Scientist: The target is a STAS/SEC14 domain-containing protein from Halobacteria, possibly just one domain of it, and the binder is a nanobody, numbered sequentially along its chain.

Target: MSTRTTQTESVDGVPVECTAHDAFRVWDLRAWGGDVETLTAINEAWLDHHDEPGVVGTISVFPTDVIVDGELQSFISEGWNEAGEAAGLQYLAIVGSGLASRAVKQQMTVPDLTVEVFREVEPAVEWLDEQTA

Starting nanobody: QVQLVETGGGLVQAGGSLRLSCAASGNLSRIKIMGWFRQAPGKQRELVAAITRNGNTKYADSVKGRFTISRDNTKGSVYLQMNSLKPEDTAVYYCAAATFGFSERFVAYWGRGTQVTVSS

Modelled complex:
Amino acid sequence: MSTRTTQTESVDGVPVECTAHDAFRVWDLRAWGGDVETLTAINEAWLDHHDEPGVVGTISVFPTDVIVDGELQSFISEGWNEAGEAAGLQYLAIVGSGLASRAVKQQMTVPDLTVEVFREVEPAVEWLDEQTA
Amino acid sequence: QVQLVETGGGLVQAGGSLRLSCAASGNLSRIKIMGWFRQAPGKQRELVAAITRNGNTKYADSVKGRFTISRDNTKGSVYLQMNSLKPEDTAVYYCAAATFGFSERFVAYWGRGTQVTVSS
């Protein structure tokens, strides 16, 4: 753990937690079951939290058993690209070992965004600490 | 709840100009993106222009250089200056507001629309 102070909060109305670091936030989606309605609420909450000055990165921790069909894949890529562009996101770490993580990385088109995939959260936090130092 | 009310539509000759206004009211605290879509008869509704709270803009290719979107954050208003109008710009123009993304599927609130008709 490379940050001095962090706060983990449950995000109201959705089954996720958000942990704030100085320049990035960790979004734990492991309780998300893959439904579009919940992901819509998550995306709305995400942008609210990323409109703060100095927040330029995000870590998204994927559930291991989410099945990504074509409709869900399209929703994820369109939503994350649009929210990321609106927030001016510079760094995205996707934590997960499944095909969904690689598919999302392949579809990110936000200008000047750097996207990396990790198997575990701790290396992703270290990576973002280095990028945002 | 957010309410959006468009004004400024009407009939104009090709080559002319119109300025659309959208007044937003209600709880605007979560609105990060506002802008305009349009729908011509028998066509899909399409993005025209969008502006973020921090002033970033996006335009459809068909309107770049002719249309300018602007925003008054203190009033919660958004404007579309439409210059060099063409008959193909004829459509109902809708104000839209969003919390995270501005493709049609992600718009959170829509206005009722205002008709713009460009005669040759």

Where does it sit?

Colleague: On a mostly helical, acidic surface, where target Glu44, Asp48, Glu78 and Glu82 lie near the nonpolar Leu47, Phe75 and Ala86. The structures, and every gain or loss we discuss, are computational estimates rather than measurements. Each variant is compared with the baseline, the best design so far.

Scientist: What happens with Arg30→Tyr and Phe106→Met in the nanobody?

Colleague: A large predicted loss. In the baseline, Arg30 of CDR1 forms a salt bridge with target Glu44, while Phe106 of CDR3 rests against target Phe75, Glu78, Gly79 and Glu82. Tyrosine lacks the charge and methionine the flat ring. The variant has no reliable pose, so its contacts are unknown.

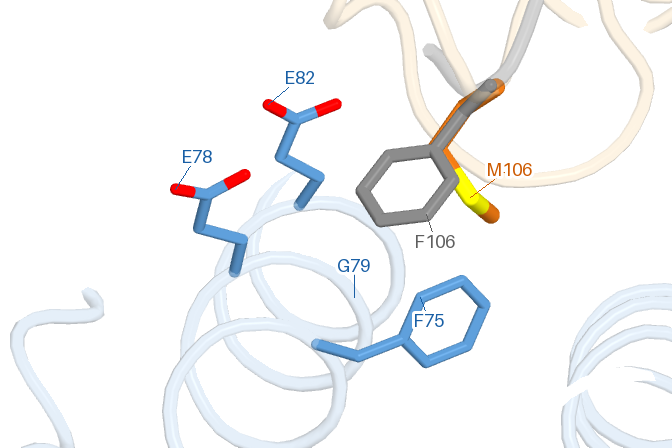
Phe106→Met overlaid on the baseline pose near target Phe75, Glu78, Gly79 and Glu82, with the old side chain gray, the new one orange and target residues blue. Dashes in these pictures mark polar contacts in a single prediction; a bond that most other predictions lack is treated as absent in the text.

Scientist: And Lys32→Arg with Phe106→Pro?

Colleague: Predicted affinity is much lower. Lys32, in CDR1, lies against target Leu47 and pairs with Asp48. Arginine keeps that charge with a bulkier tip, while proline removes the aromatic ring and constrains the CDR3 backbone. The complex is too uncertain to show which matters.

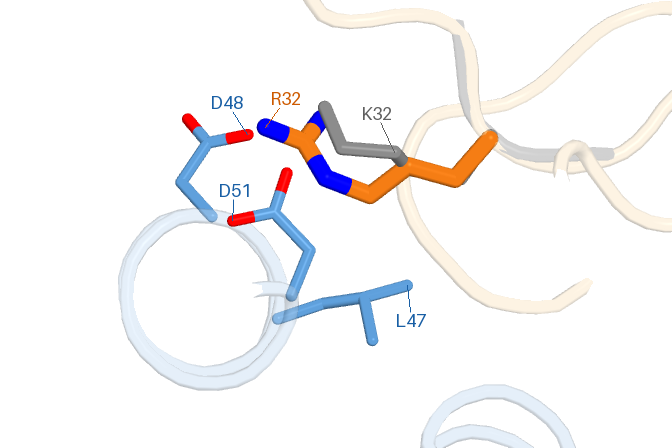
Lys32→Arg overlaid on the baseline pose near target Leu47, Asp48 and Asp51.

Scientist: How about Lys32→Tyr with Phe106→Gln?

Colleague: The modelled interface deteriorates sharply, leaving no dependable pose. Tyrosine cannot make the salt bridge to target Asp48, and glutamine offers a polar amide where the ring meets target Phe75. Either could contribute.

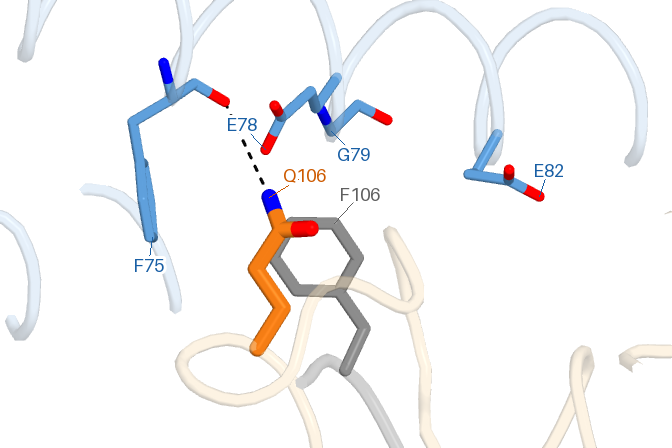
Phe106→Gln with target Phe75, Glu78, Gly79 and Glu82.

Scientist: What of Thr99→Ile, Gly101→Ile and Arg105→Lys, all in CDR3?

Colleague: They bring a heavy predicted loss. In the baseline, Thr99 touches target Glu44, Gly101 grazes Glu82, and Arg105 lies on Phe75 while pairing with Glu78. Lysine preserves the charge, but the isoleucines add branched bulk beside acidic residues and may reshape the loop. Without a trustworthy pose, that remains a guess.

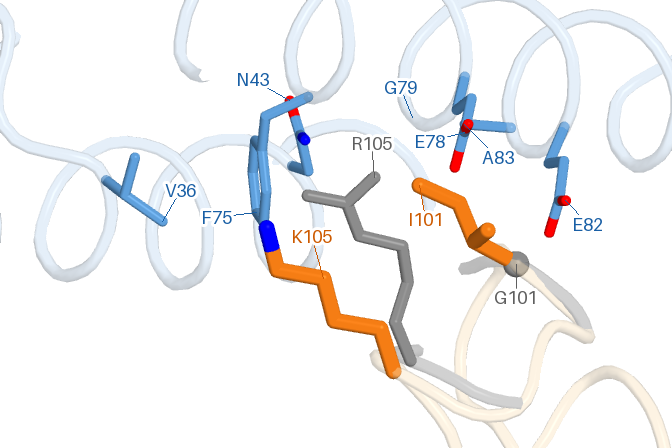
Arg105→Lys and Gly101→Ile overlaid on the baseline pose near target Phe75, Glu78 and Glu82.

Scientist: Suppose Arg30→Asn accompanies Phe106→Gln?

Colleague: Predicted affinity falls steeply, and the nanobody has no clear placement. Neutral amides replace both the positive partner of target Glu44 and the ring against target Phe75. They can form hydrogen bonds, but probably substitute poorly for those interactions.

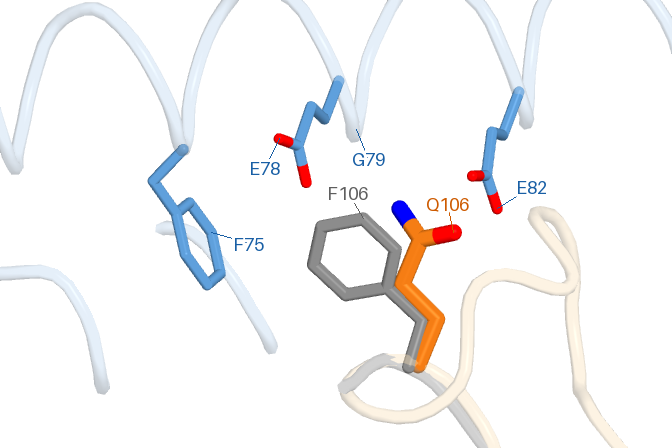
Phe106→Gln overlaid on the baseline pose beside target Phe75, Glu78, Gly79 and Glu82.

Scientist: And Arg30→Ser with Phe106→Asp?

Colleague: The modelled interface deteriorates badly. Serine cannot supply the salt bridge to target Glu44, and aspartate would put negative charge near target Glu78 and Glu82. Repulsion is plausible, though there is no firm pose to confirm it.

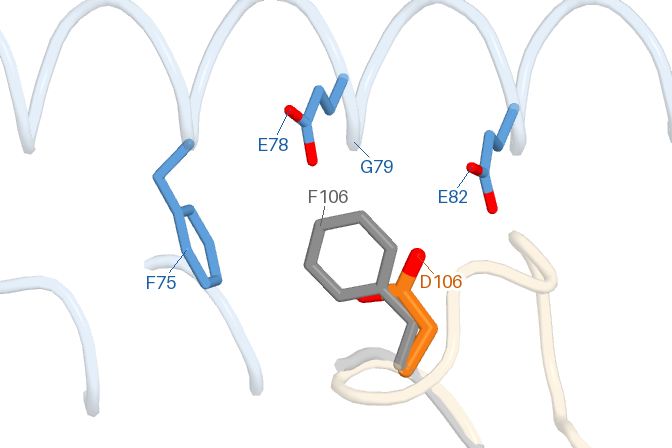
Phe106→Asp overlaid on the baseline pose near target Phe75, Glu78 and Glu82.

Scientist: What do Phe102→Tyr and Phe106→Lys do?

Colleague: The predicted loss is large, with no convincing pose. Phe102, in CDR3, makes a backbone hydrogen bond to target Glu82, which tyrosine could in principle keep. Lysine at 106 might seem suited to the nearby glutamates, but any attraction appears not to make up for the other changes, including the missing ring.

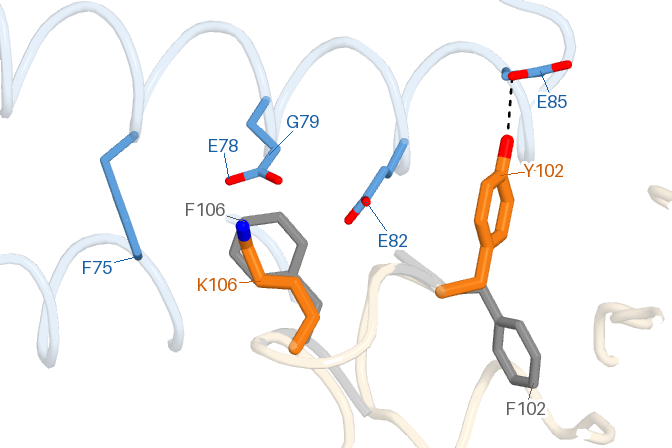
Phe106→Lys and Phe102→Tyr with target Phe75, Glu78, Glu82 and Glu85.

Scientist: How do Arg30→Asn, Phe100→Thr and Arg105→Tyr fare?

Colleague: Predicted affinity is far lower. These replacements remove the positive partners of target Glu44 and Glu78. They also shrink Phe100, the CDR3 residue lying on target Thr40, Asn43 and Glu44, to a small polar side chain. No credible pose emerges, and the effects cannot be separated.

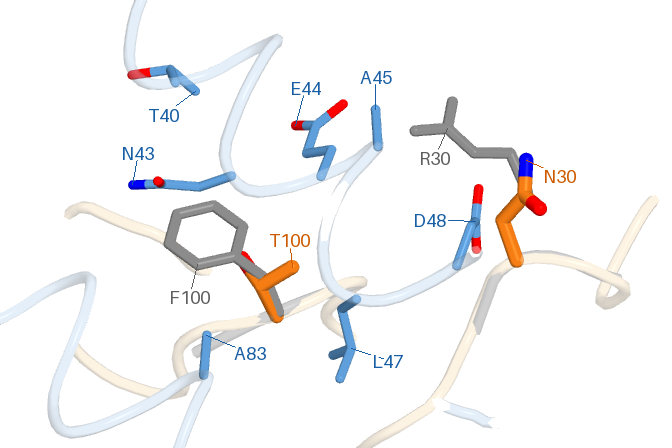
Phe100→Thr and Arg30→Asn overlaid on the baseline pose near target Thr40, Asn43 and Glu44.

Scientist: What about Asn54→Ile with Phe100→Leu?

Colleague: A large predicted gain, and this variant becomes the baseline. Asn54, in CDR2, has no lasting contact, whereas isoleucine there settles against target Asp51, Glu52 and Pro53. Leu100 gives up target Thr40, keeps Asn43 and Glu44, and reaches Leu47, Gly79 and Ala83. Its branched, nonpolar side chain may fit that patch better than a flat ring, though the two replacements share the credit.

Elsewhere, the nanobody's Lys32 now touches target Glu44, and its Phe102 meets Glu85 and Ala86. Phe106 loses target Phe75, Glu78 and Gly79, so those contacts seem dispensable in this arrangement.

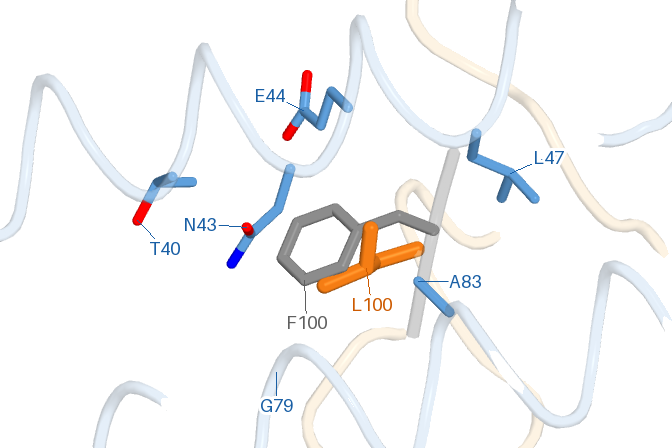
Phe100→Leu with target Thr40, Asn43, Glu44, Leu47, Gly79 and Ala83.

Scientist: From there, what of Ile54→Ala, Lys58→His and Arg105→Lys?

Colleague: The modelled interface improves clearly, so all three join Leu100 in the baseline. Ala54 lets go of target Glu52 and Pro53 but stays against Asp51 and gains a backbone hydrogen bond to it. The nanobody's Thr52 also gains packing on Asp51, so a smaller residue may let CDR2 nestle closer.

Lys105 keeps the salt bridge to target Glu78 and adds packing there. His58, in CDR2, gives up lysine's salt bridge to target Glu85 and only brushes that residue. The set is favorable overall, but each replacement need not be.

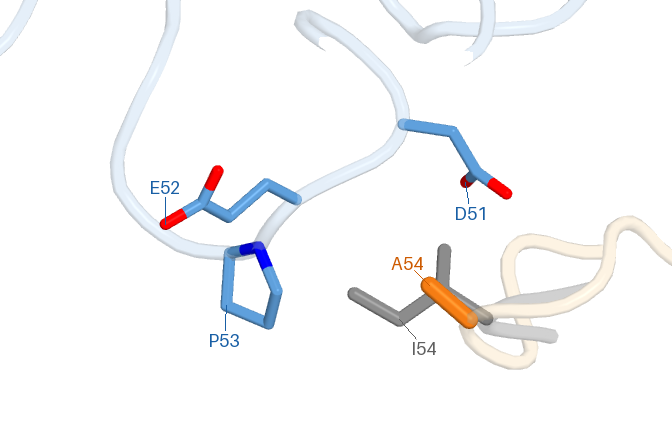
Ile54→Ala with target Asp51, Glu52 and Pro53.

Scientist: And His58→Tyr, Thr99→Arg and Gly101→Ser?

Colleague: Predicted affinity drops a long way, and the pose becomes uncertain. In the baseline these residues only skim the target: His58 at Glu85, Thr99 at Glu44 and Leu47, and Gly101 at Glu82. Such light contacts don't explain the result. All three replacements are larger, so crowding or an altered loop shape is possible.

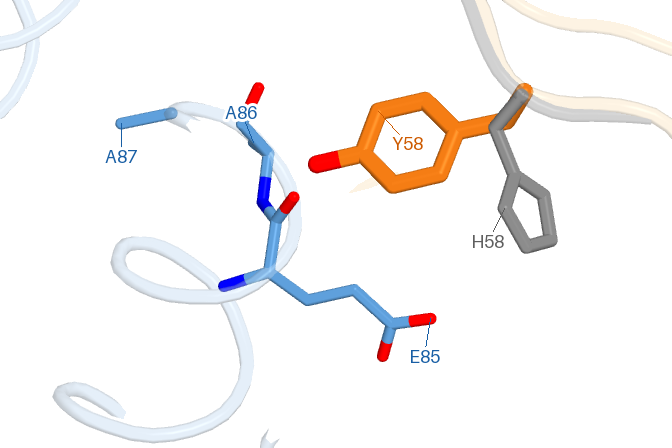
His58→Tyr overlaid on the baseline pose near target Glu85, Ala86 and Ala87.

Scientist: What happens with Arg53→Tyr and Phe102→Lys?

Colleague: The modelled interface deteriorates greatly, with no secure placement. Arg53, in CDR2, pairs with target Asp48 and makes a backbone hydrogen bond to Asp51. Phe102 bonds to target Glu82 and covers Glu85 and Ala86. The backbone bonds could survive in principle, so the lost charge at 53 and the lost ring at 102 are likelier causes.

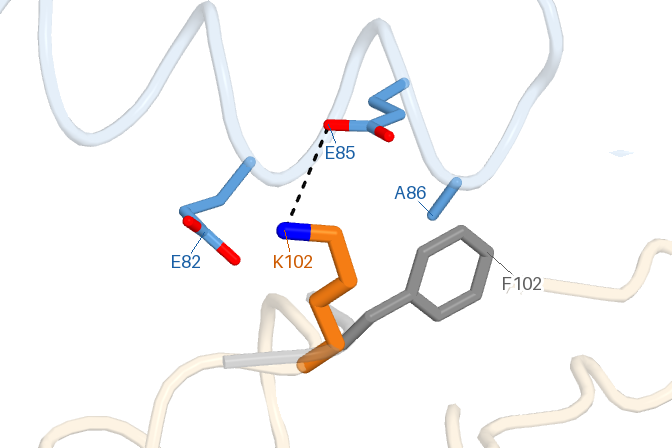
Phe102→Lys with target Glu82, Glu85 and Ala86.

Scientist: How about Ala54→Arg with Gly101→Arg?

Colleague: A severe predicted loss. Ala54 sits against target Asp51 and Gly101 just reaches Glu82, so positive charge looks attractive at both. Yet the variant has no well-defined pose. Long charged side chains may not fit there, or arginine may deny CDR3 a turn that glycine permits.

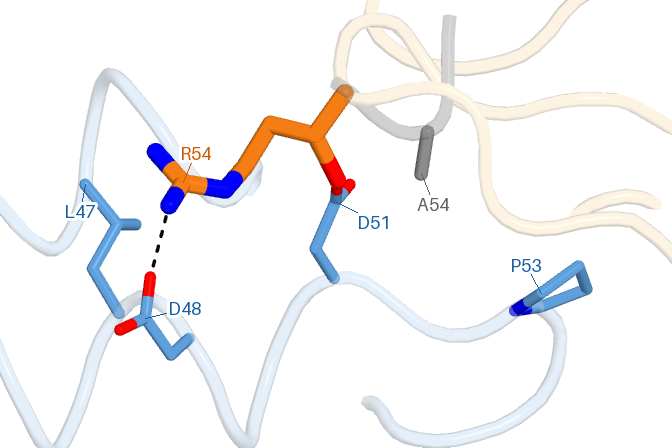
Ala54→Arg with target Leu47, Asp48, Asp51 and Pro53.

Scientist: And Lys32→Arg, Ala54→Lys and Leu100→Val?

Colleague: Predicted affinity is much lower, and the binding geometry is unresolved. Arginine changes the shape of a side chain fitted against target Glu44, Leu47 and Asp48, while lysine adds length and charge beside Asp51. Valine stays nonpolar but may be too short to span from target Asn43 to Ala83 as leucine does.

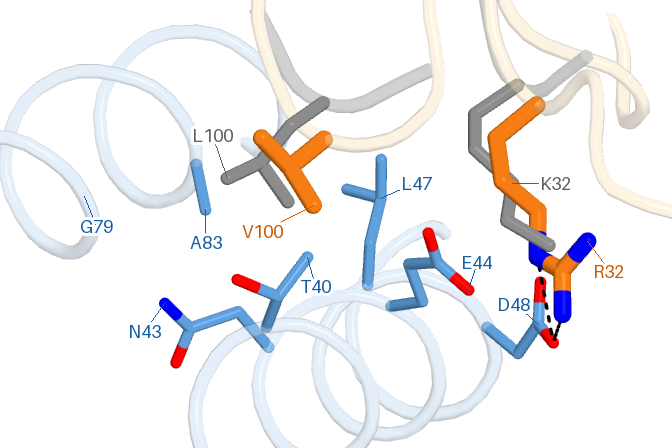
Leu100→Val and Lys32→Arg with target Asn43, Glu44, Leu47, Asp48 and Ala83.

Scientist: What do Arg30→Ser and Leu100→Ala give?

Colleague: A large predicted loss, here with contacts we can examine. Ser30 has no persistent contact, so the salt bridge to target Glu44 is gone. Ala100 keeps only Glu44, losing target Asn43, Leu47, Gly79 and Ala83, and the nanobody's Lys32 slips off Glu44.

His58 and Thr99 gain hydrogen bonds to target Glu85 and Glu44 respectively, and Phe102 gains packing on Glu82. These apparently cannot repay the lost charge pair and nonpolar contact.

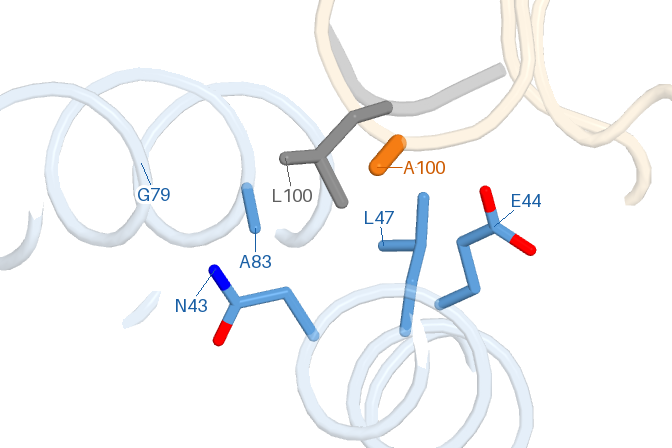
Leu100→Ala with target Asn43, Glu44, Leu47, Gly79 and Ala83.

Scientist: What about Lys32→Met with Thr52→Lys?

Colleague: The modelled interface deteriorates markedly. Methionine resembles lysine's hydrocarbon stem but cannot pair with target Asp48. Thr52, in CDR2, hydrogen-bonds to target Asp51 and fits against both it and Ala86, where lysine may be too long. With the pose in doubt, neither explanation is established.

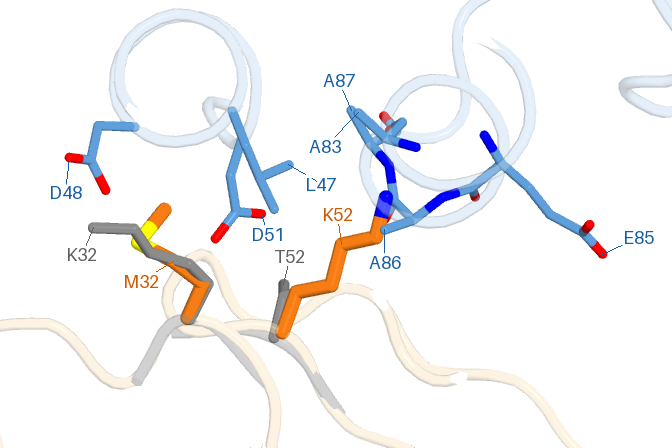
Lys32→Met and Thr52→Lys overlaid on the baseline pose near target Leu47, Asp48, Asp51 and Ala86.

Scientist: And Arg53→Ile, Gly101→Lys and Phe106→Tyr?

Colleague: Predicted affinity falls far below the baseline, with no reliable pose. Isoleucine removes a positive partner of target Asp48, and lysine adds bulk where glycine grazes Glu82. Tyrosine keeps the ring that Phe106 sets against Glu82, but its companions obscure whether the added hydroxyl is tolerated.

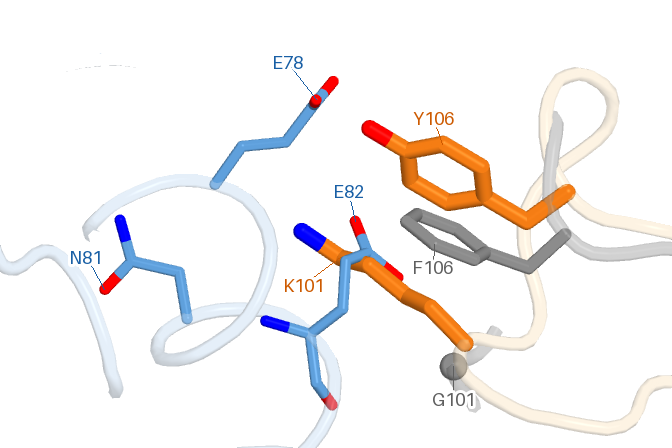
Phe106→Tyr and Gly101→Lys overlaid on the baseline pose near target Glu78, Asn81 and Glu82.

Scientist: Which design comes out best overall?

Colleague: The one carrying Asn54→Ala, Lys58→His, Phe100→Leu and Arg105→Lys. It shows a large predicted gain over the start, and its interface is modelled with confidence.

Final nanobody: QVQLVETGGGLVQAGGSLRLSCAASGNLSRIKIMGWFRQAPGKQRELVAAITRAGNTHYADSVKGRFTISRDNTKGSVYLQMNSLKPEDTAVYYCAAATLGFSEKFVAYWGRGTQVTVSS

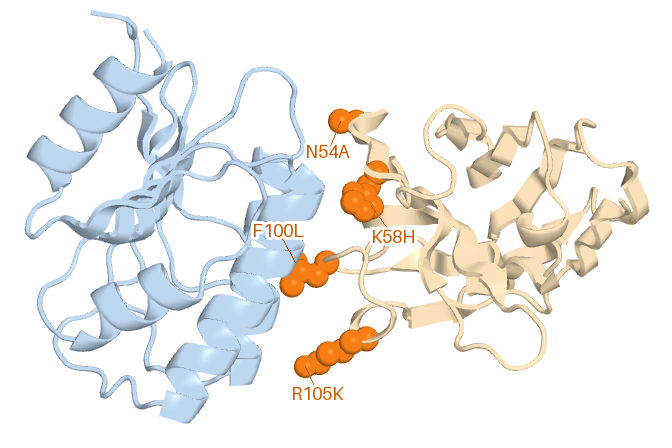
The whole final complex, with the target pale blue, the nanobody pale orange and side chains that differ from the start as orange spheres.

Scientist: So what does this target want from a binder?

Colleague: The predictions favor well-placed positive charges around a nonpolar contact. The nanobody's Arg30 pairs with target Glu44, Lys32 and Arg53 with Asp48, and Lys105 with Glu78. At position 100 they favor leucine, which reaches target Leu47, Gly79 and Ala83.

In CDR2, compact Thr52 and Ala54 join the Arg53 backbone in holding target Asp51. In CDR3, Phe102 and Ser103 hydrogen-bond to target Glu82, with the Phe102 ring on Glu85 and Ala86 and the Phe106 ring on Glu82.

The predictions argue against removing those salt bridges or rings, shortening Leu100, or replacing Gly101. They also discourage adding lysine or arginine at 52, 54, 99 or 101 merely because an acidic residue is nearby. Since every variant combines replacements, these preferences are inferences about each position.